User: What surface does this minibinder cover on its target, a glycosyltransferase from Halobacteria?

Target sequence: MDTRGFAERGDRPWSEREPGFVTIGRLARYKNVLDNVEIIDRVRERGHDVHLHLVGPGYDDEYAREVKRAASERDYVSVEGECSREELVEIVCRHRYGLHGKRHEHFGMAVAELVAGGTVPFVPDNGGQREIVGSDRLTYDTVPEAVERIDRVLSNPDTANDLRRDAAEIEREYGRDRFQREIRAVVADALA

Starting binder: EEEEYKEVRRAVKKALKKNPGNRELRKIYKALSIYLKEVDGDDDDDDFDFDDDDDDLDDDELLDLGRYVLDGLEDLLPIIRSQ

Computed backbone of the complex, before any changes:
């Protein structure tokens, strides 16, 4: 439900999408945004012509400034800033991949949006986001592992489209129940 | 349903007062508050001073989380009322 705008545009054909990665969220240290930049650097060093969009607010703090500086040093990393919902949906649905860096996600709204928008998202192997993406091939524990996962998927394009469809089906079929289970768990634990 | 939704928010607010550092509960409370503001104009919920640095959901995502809470209301109410 909450991903409905993404799902309606998420059927854009794979062949029409740019070979780029989208990261959704605030430019905050706990989201490991600089790790995402490093991952893209290393994927490009392996010969893949990919780019990265960072979509979210960057407040005036040291980490956000460091992220913006890192992006400015690379013509393949774009800081999009805070976008309207419609702009965010368009960016996600125009790209093939997602890259998420926050560990220990509980709700995983951004990861669900990446899935519903038809990307193949790579996420840390912990919390609820593992269930959202539905495949070990899309999870990682370290930056080097993320690079290996991405390299493998990019080298096998038919696999990427299968993974995209599988993740989208899981989100469509089980996503509501997962969010409701997480909400119930948080509330029940808090009232105990 | 609107009154039951407010009942859930009151229970969540009470739990947050006991443990204000519960990040996930803060997200649920924010979601309940923004949803009620959008659909009802409710403005009597500002007892908490939220730390914006800990908020990893934008307003649209909070509204979506609030809709998930509403959709699961029948399962939440027994939990709330049994306490």
């Amino acid at each position: 439900m909450d991903t409905r705008g993404f799902a309606e545009r998420g059927d854009r054909p794979w062949s029409e999408r740019e070979p780029g990665f989208v990261t959704i969220g605030r430019l905050a240290r706990y989201k490991n945004v600089l790790d995402n930049v490093e991952i893209i650097d290393r994927v490009r060093e392996r010969g893949h012509d990919v780019h990265l969009h960072l979509v979210g607010p960057g407040y005036d703090d040291e980490y956000a400034r460091e992220v913006k500086r890192a992006a400015s040093e690379r013509d393949y990393v774009s800081v999009e800033g805070e976008c309207s919902r419609e702009e965010l949906v368009e960016i996600v649905c125009r790209h093939r991949y997602g890259l998420h860096g926050k560990r220990h996600e509980h709700f995983g709204m951004a990861v669900a949006e990446l899935v519903a928008g038809g990307t193949v998202p790579f996420v840390p192997d912990n919390g609820g986001q593992r269930e959202i993406v539905g495949s070990d091939r899309l999870t990682y524990d370290t930056v080097p592992e993320a690079v290996e996962r991405i390299d493998r998927v990019l080298s096998n394009p038919d696999t990427a489209n299968d993974l995209r469809r599988d993740a989208a089906e899981i989100e469509r079929e089980y996503g509501r129940d997962r969010f409701q289970r997480e909400i119930r768990a948080v509330v029940a634990d808090a009232l105990a | 349903e609107e009154e039951e939704y407010k009942e859930v928010r009151r229970a969540v607010k009470k739990a947050l007062k006991k443990n204000p550092g519960n990040r996930e509960l803060r997200k649920i409370y924010k979601a309940l508050s923004i949803y009620l503001k959008e659909v009802d104009g409710d403005d009597d919920d500002d007892d908490f001073d939220f730390d914006d640095d800990d908020d990893d959901l934008d307003d649209d995502e909070l509204l979506d989380l609030g809709r998930y809470v509403l959709d699961g209301l029948e399962d939440l109410l027994p939990i709330i009322r049994s306490q």

Expert: It covers a hydrophobic patch formed by the target's Phe107, Met109, Ile183, Val186 and Val187, bordered by charged residues. The binder's second and third helices lie across it, while the acidic loop between them reaches toward the target's Arg26 and Lys31. Every structure and outcome here reflects a computed view of the interface, not a laboratory measurement. Each trial is compared with the parent sequence, meaning the best binder so far.

User: What happens with tyrosine in place of each of Asp55, Glu61 and Leu65?

Expert: Predicted affinity is far lower. In the parent, Asp55 has a backbone hydrogen bond to the target's Arg26, Glu61 sits beside its Glu113, and Leu65 rests against its Phe107 and Ile183. The variant has no reliable bound structure, and the three effects cannot be separated.

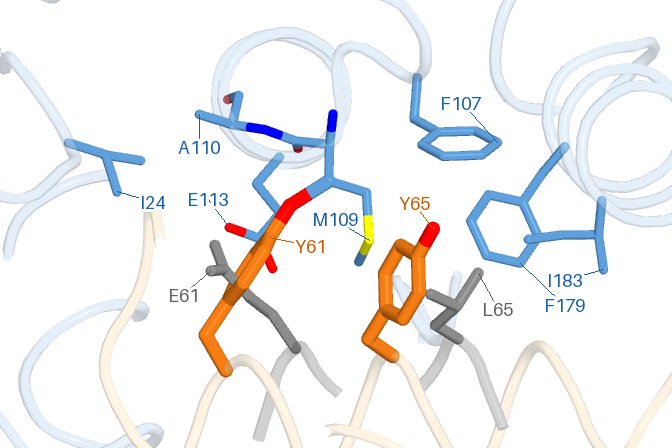
Tyrosine in place of Glu61 and Leu65, with old side chains gray, new ones orange, and target residues including Phe107, Glu113 and Ile183 blue. Only one of the repeated predictions is pictured each time, with dashes for its possible hydrogen bonds; only those that persist from model to model count as bonds in the text.

User: And threonine in place of Leu57, glutamate in place of Leu76 and serine in place of Gln83?

Expert: These are predicted to impair binding severely. Leu57 normally meets the target's Met109, Gln83 its Leu191, and Leu76 its Ile183, Arg184 and Val187. The new contacts are uncertain, though a charge at the largely hydrophobic position 76 is a plausible cost.

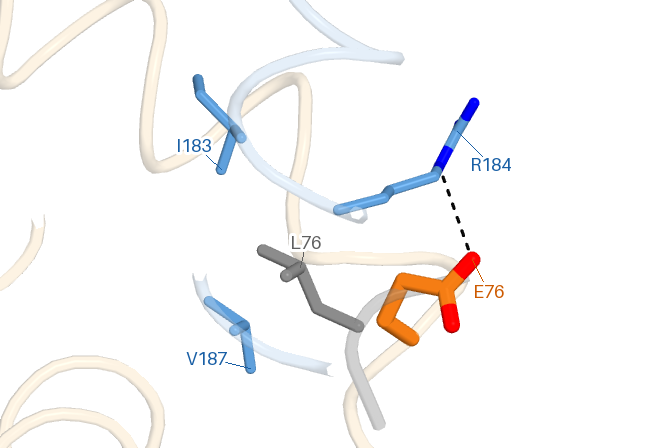
Glutamate in place of Leu76, with target Ile183, Arg184 and Val187.

User: What about serine in place of Asp53, alanine in place of Gly72 and leucine in place of Ile79?

Expert: This design is predicted to bind worse. Ser53 keeps the backbone bond to the target's Arg26, Ala72 still grazes its Gln180, and Leu79 trades its Arg184 for Val187. Salt bridges rearrange elsewhere, leaving no clear cause.

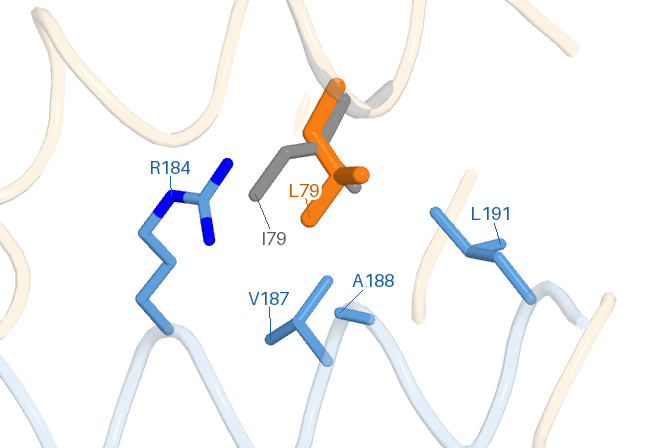
Leucine in place of Ile79, overlaid beside target Arg184, Val187 and Ala188.

User: How does leucine in place of Glu24 fare?

Expert: It is predicted to bind far worse. Glu24 lies against the target's His106, Phe107 and Val186, whereas the variant cannot be placed reliably. Despite those hydrophobic neighbours, the site may prefer a flexible side chain with a charged tip.

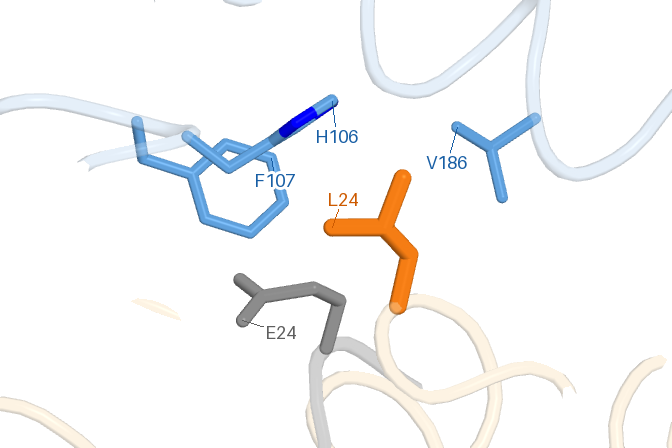
Leucine in place of Glu24, with target His106, Phe107 and Val186.

User: What does threonine in place of Ile80 do?

Expert: It lowers predicted affinity sharply. Ile80 only brushes the target's Val187 and Leu191, yet no dependable complex emerges with threonine. Such light contacts do not explain the loss.

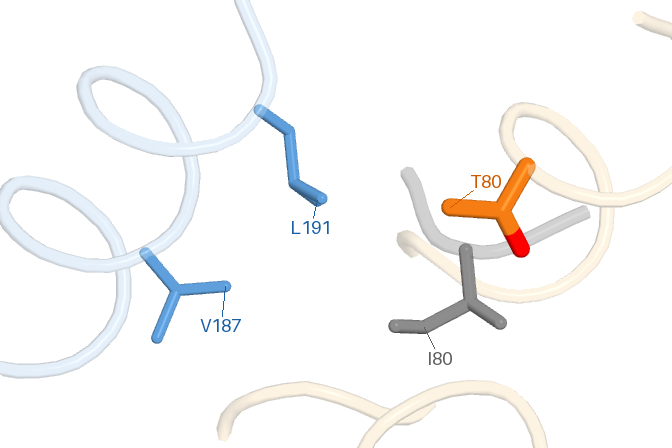
Threonine in place of Ile80, with target Val187 and Leu191.

User: And histidine in place of Asp53, phenylalanine in place of Asp55 and glutamate in place of Asp56?

Expert: Together they are predicted to impair binding. Loop positions 53 and 55 lose their backbone bonds to the target's Arg26. Glu56 stays against its Tyr30 but meets its Lys102 through a backbone bond instead of a salt bridge. The loop appears less well anchored.

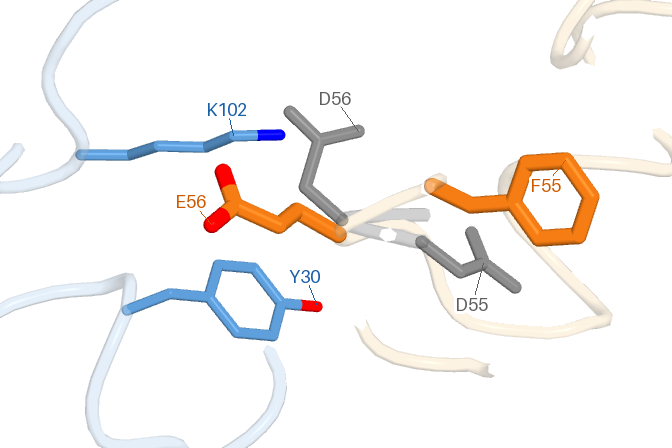
Glutamate in place of Asp56 and phenylalanine in place of Asp55, overlaid beside target Tyr30 and Lys102.

User: What about tyrosine in place of Glu24?

Expert: Predicted affinity is much lower. As with leucine, no trustworthy arrangement replaces the contacts with the target's His106, Phe107 and Val186, which suggests that an uncharged ring also suits this site poorly.

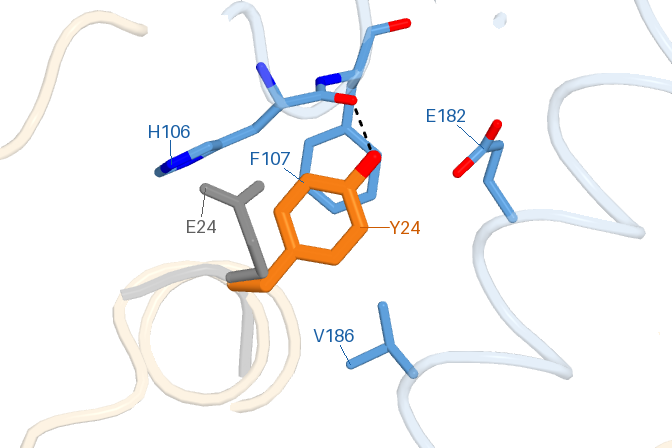
Tyrosine in place of Glu24, with target His106, Phe107, Glu182 and Val186.

User: And aspartate in place of Val69?

Expert: That is predicted to impair binding greatly. Val69, in the third helix, touches the target's Ile183. Aspartate instead pairs with its Arg176, and the binder shifts, losing loop contacts with the target's Lys102 and Met109. The new salt bridge apparently cannot repay the disrupted fit.

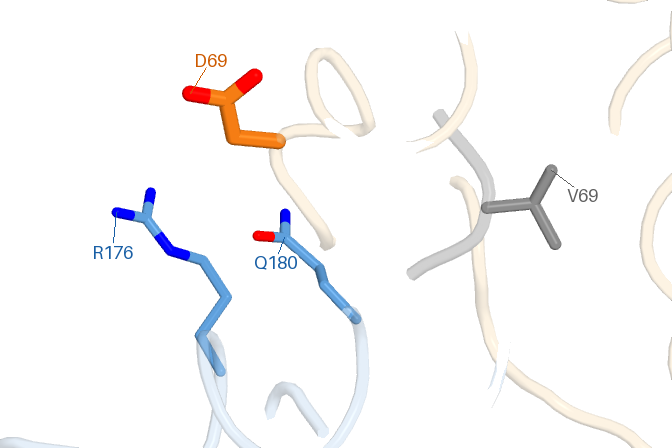
Aspartate in place of Val69, overlaid beside target Arg176 and Gln180.

User: What comes of histidine in place of Asp64?

Expert: The variant is predicted to bind worse. Asp64 sits near the target's similarly charged Asp2 but forms a salt bridge with its Arg85. Histidine merely skims its Met1 and Asp2, seemingly giving up the bridge for little return.

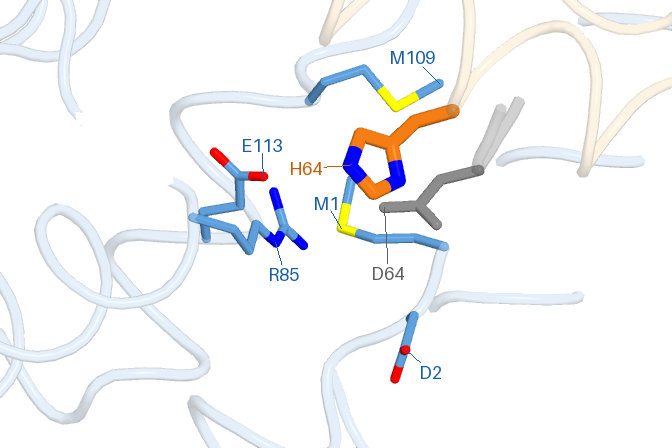
Histidine in place of Asp64, with target Met1, Asp2 and Arg85.

User: How about lysine in place of Glu24, glutamate in place of Lys27 and arginine in place of Asp60?

Expert: This trial is predicted to improve binding, and all three substitutions enter the parent sequence. Lys24 keeps the contacts with the target's His106, Phe107 and Val186 and adds a salt bridge to its Glu182. Glu27 removes a positive charge near the target's Lys102 and hydrogen bonds to its His106. Arg60 leaves the target's Arg85 to bond with the backbone of its Cys83. Better charge matching is a likely reason, though no single substitution can take the credit.

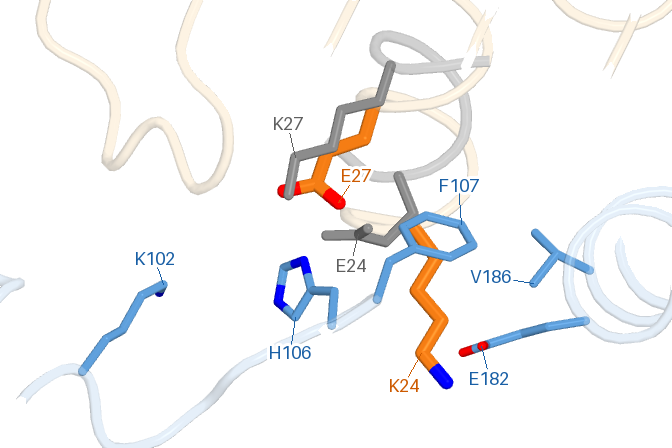
Lysine in place of Glu24 and glutamate in place of Lys27, with target Lys102, His106 and Glu182.

User: And tryptophan in place of Leu65, leucine in place of Val69 and glutamine in place of Gly72?

Expert: Predicted affinity falls steeply. Leu65 and Val69 both meet the target's Ile183 in the parent, with Gly72 close to its Gln180. The variant's placement is unresolved, but all three residues grow, so crowding is plausible.

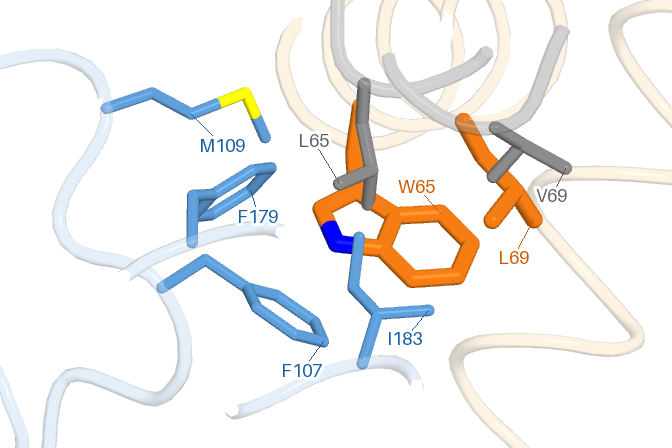
Tryptophan in place of Leu65 and leucine in place of Val69, with target Phe107 and Ile183.

User: What does glutamate in place of Arg23 do?

Expert: Predicted binding is about the same, so the parent stays. Both side chains touch the target's His106. Glutamate adds a hydrogen bond there, perhaps offset by the binder's Asp56 losing its links to that histidine and the target's Lys102.

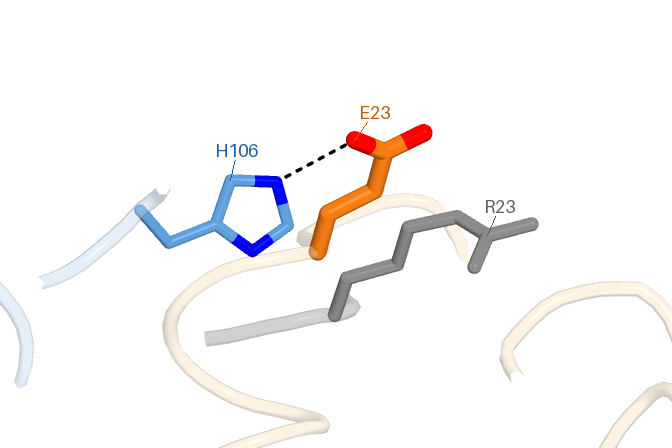
Glutamate in place of Arg23, with target His106.

User: What about methionine in place of Ile28, valine in place of Arg60 and tyrosine in place of Gln83?

Expert: The combination is predicted to bind worse. Met28 retains the target's Phe107 and Val186 but loses its Ile183, and Val60 drops the bond to its Cys83. Either loss may outweigh Tyr83's added contact with the target's Ala192.

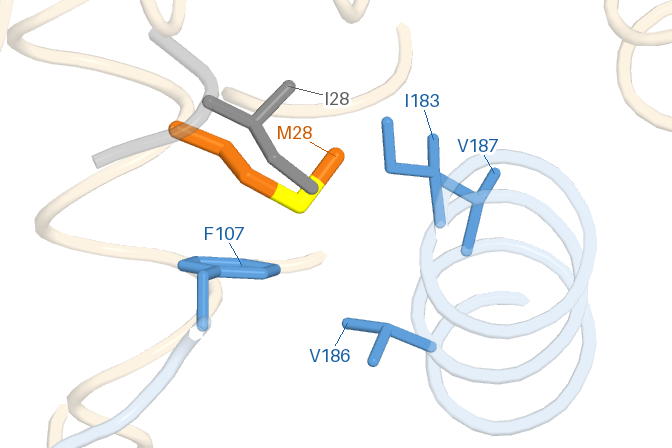
Methionine in place of Ile28, with target Phe107, Ile183 and Val186.

User: And glutamate in place of Ile80?

Expert: It is predicted to bind far worse. The light contacts with the target's Val187 and Leu191 give way to an uncertain complex. Since both polar replacements fare badly, isoleucine may support the binder's own hydrophobic packing.

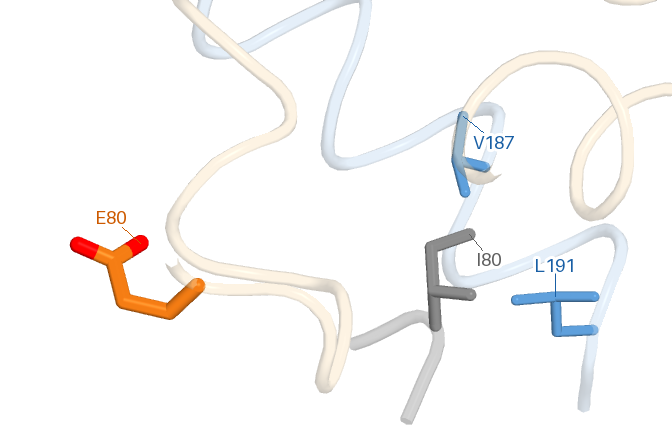
Glutamate in place of Ile80, overlaid on the parent complex beside target Val187 and Leu191.

User: How does leucine in place of Ala15 fare?

Expert: Predicted affinity is essentially unchanged, and the substitution is not kept. From the first helix, leucine reaches the target's Leu191 as well as the original Ala190, while polar contacts shuffle elsewhere. The extra bulk brings no evident gain.

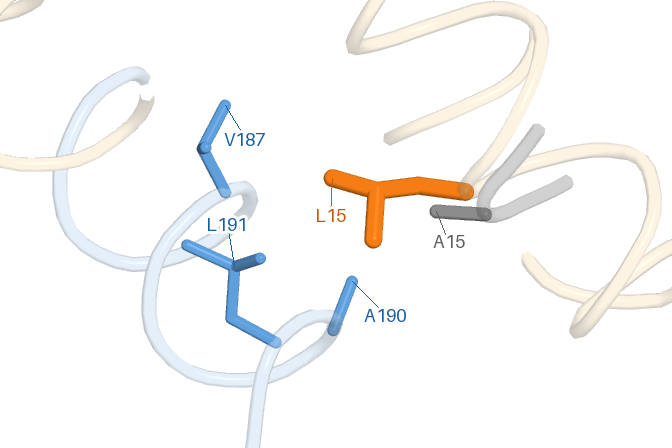
Leucine in place of Ala15, with target Ala190 and Leu191.

User: What about serine in place of Ala11, methionine in place of Arg60 and lysine in place of Tyr68?

Expert: They are predicted to impair binding. Position 11 remains peripheral, and Met60 trades the bond to the target's Cys83 for no stable partner. Lys68 still meets the target's Phe179 but lacks tyrosine's contacts with its Met109 and Arg176, so losing the broad ring may contribute.

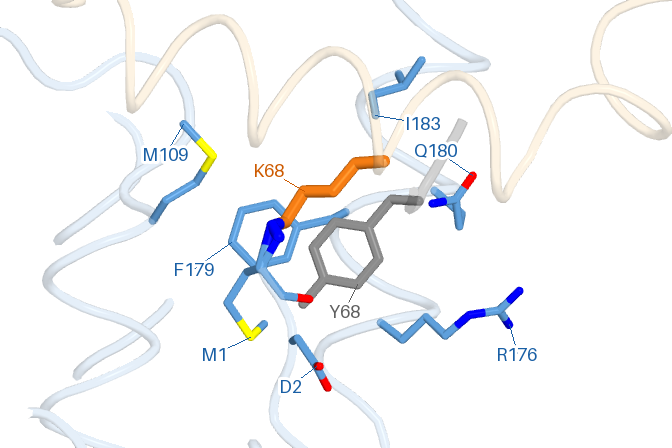
Lysine in place of Tyr68, with target Met109, Arg176 and Phe179.

User: And methionine in place of Asp64?

Expert: Predicted affinity is higher, and this becomes the parent sequence. Asp64 pairs with the target's Arg85 but lies near its acidic Glu113. Methionine gives up that bridge, removes the repulsion, and settles against the target's Met109 and Glu113. The binder's loop also adjusts, with Asp58 pairing with the target's Lys31. Histidine, in an earlier parent, also removes the acid but lowers predicted affinity, so the new packing probably matters.

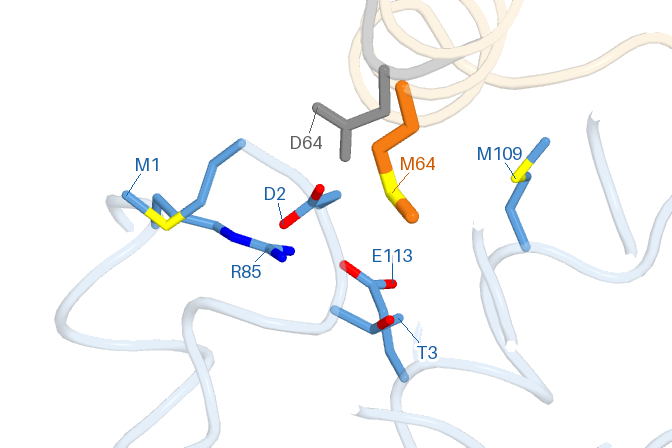
Methionine in place of Asp64, with target Arg85, Met109 and Glu113.

User: What happens with valine in place of Asp55, glutamine in place of Arg60 and proline in place of Leu76?

Expert: This variant is predicted to bind much worse. In the parent, Asp55 has a backbone bond to the target's Lys102, Arg60 pairs with its Glu113, and Leu76 covers its Ile183 and Val187. No convincing complex remains. Proline may distort the third helix, although the trial does not isolate it.

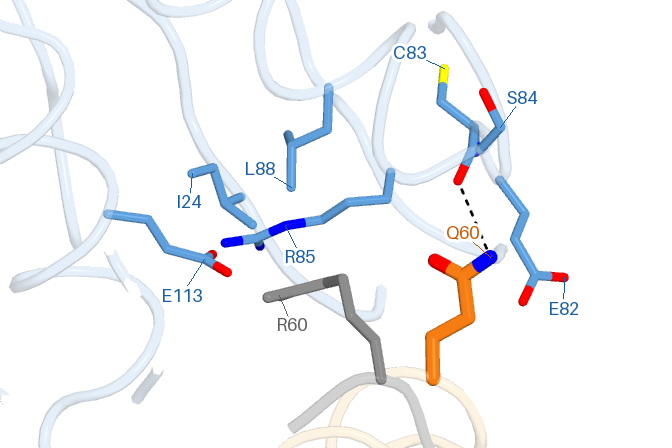
Glutamine in place of Arg60, with target Arg85, Leu88 and Glu113.

User: Which design is best overall?

Expert: The one with lysine in place of Glu24, glutamate in place of Lys27, arginine in place of Asp60 and methionine in place of Asp64. It is predicted to bind far better than the starting binder, with a confidently modelled interface.

Its sequence: EEEEYKEVRRAVKKALKKNPGNRKLREIYKALSIYLKEVDGDDDDDDFDFDDDDDDLDDRELLMLGRYVLDGLEDLLPIIRSQ

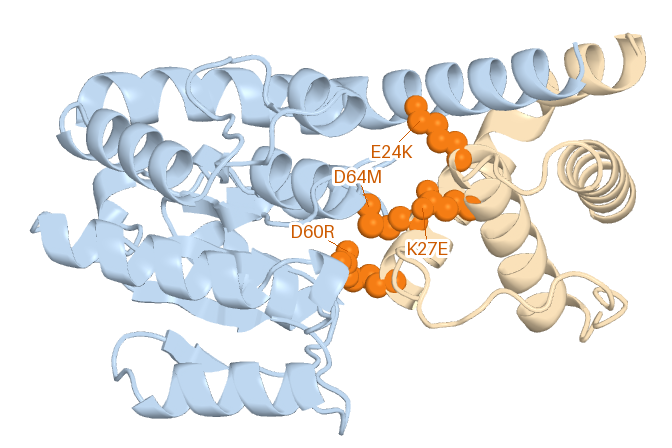
The final complex, with the target pale blue, the binder pale orange and the substituted side chains as orange spheres.

User: What does this target want from a binder?

Expert: The predictions favor a closely fitted hydrophobic centre. The binder's aliphatic Ile28, Leu65, Val69 and Leu76 surround the target's Ile183, while aromatic Tyr68 and flexible Met64 cover the target's Met109. Binder position 80 favors isoleucine despite making little contact.

Around that centre they favor matched polar groups: lysine at binder position 24 facing the target's Glu182, glutamate at 27 facing its His106, and arginine at 60 facing its Glu113, a trio supported as a set. The binder's aspartate-rich loop supplies backbone bonds and pairs with the target's Lys31.

They disfavor aspartate at binder position 69, polar residues at 80, leucine or tyrosine at 24, and histidine at 64. Large rings at 65 and glutamate or proline at 76 also look worth avoiding, although that evidence comes only from combined substitutions.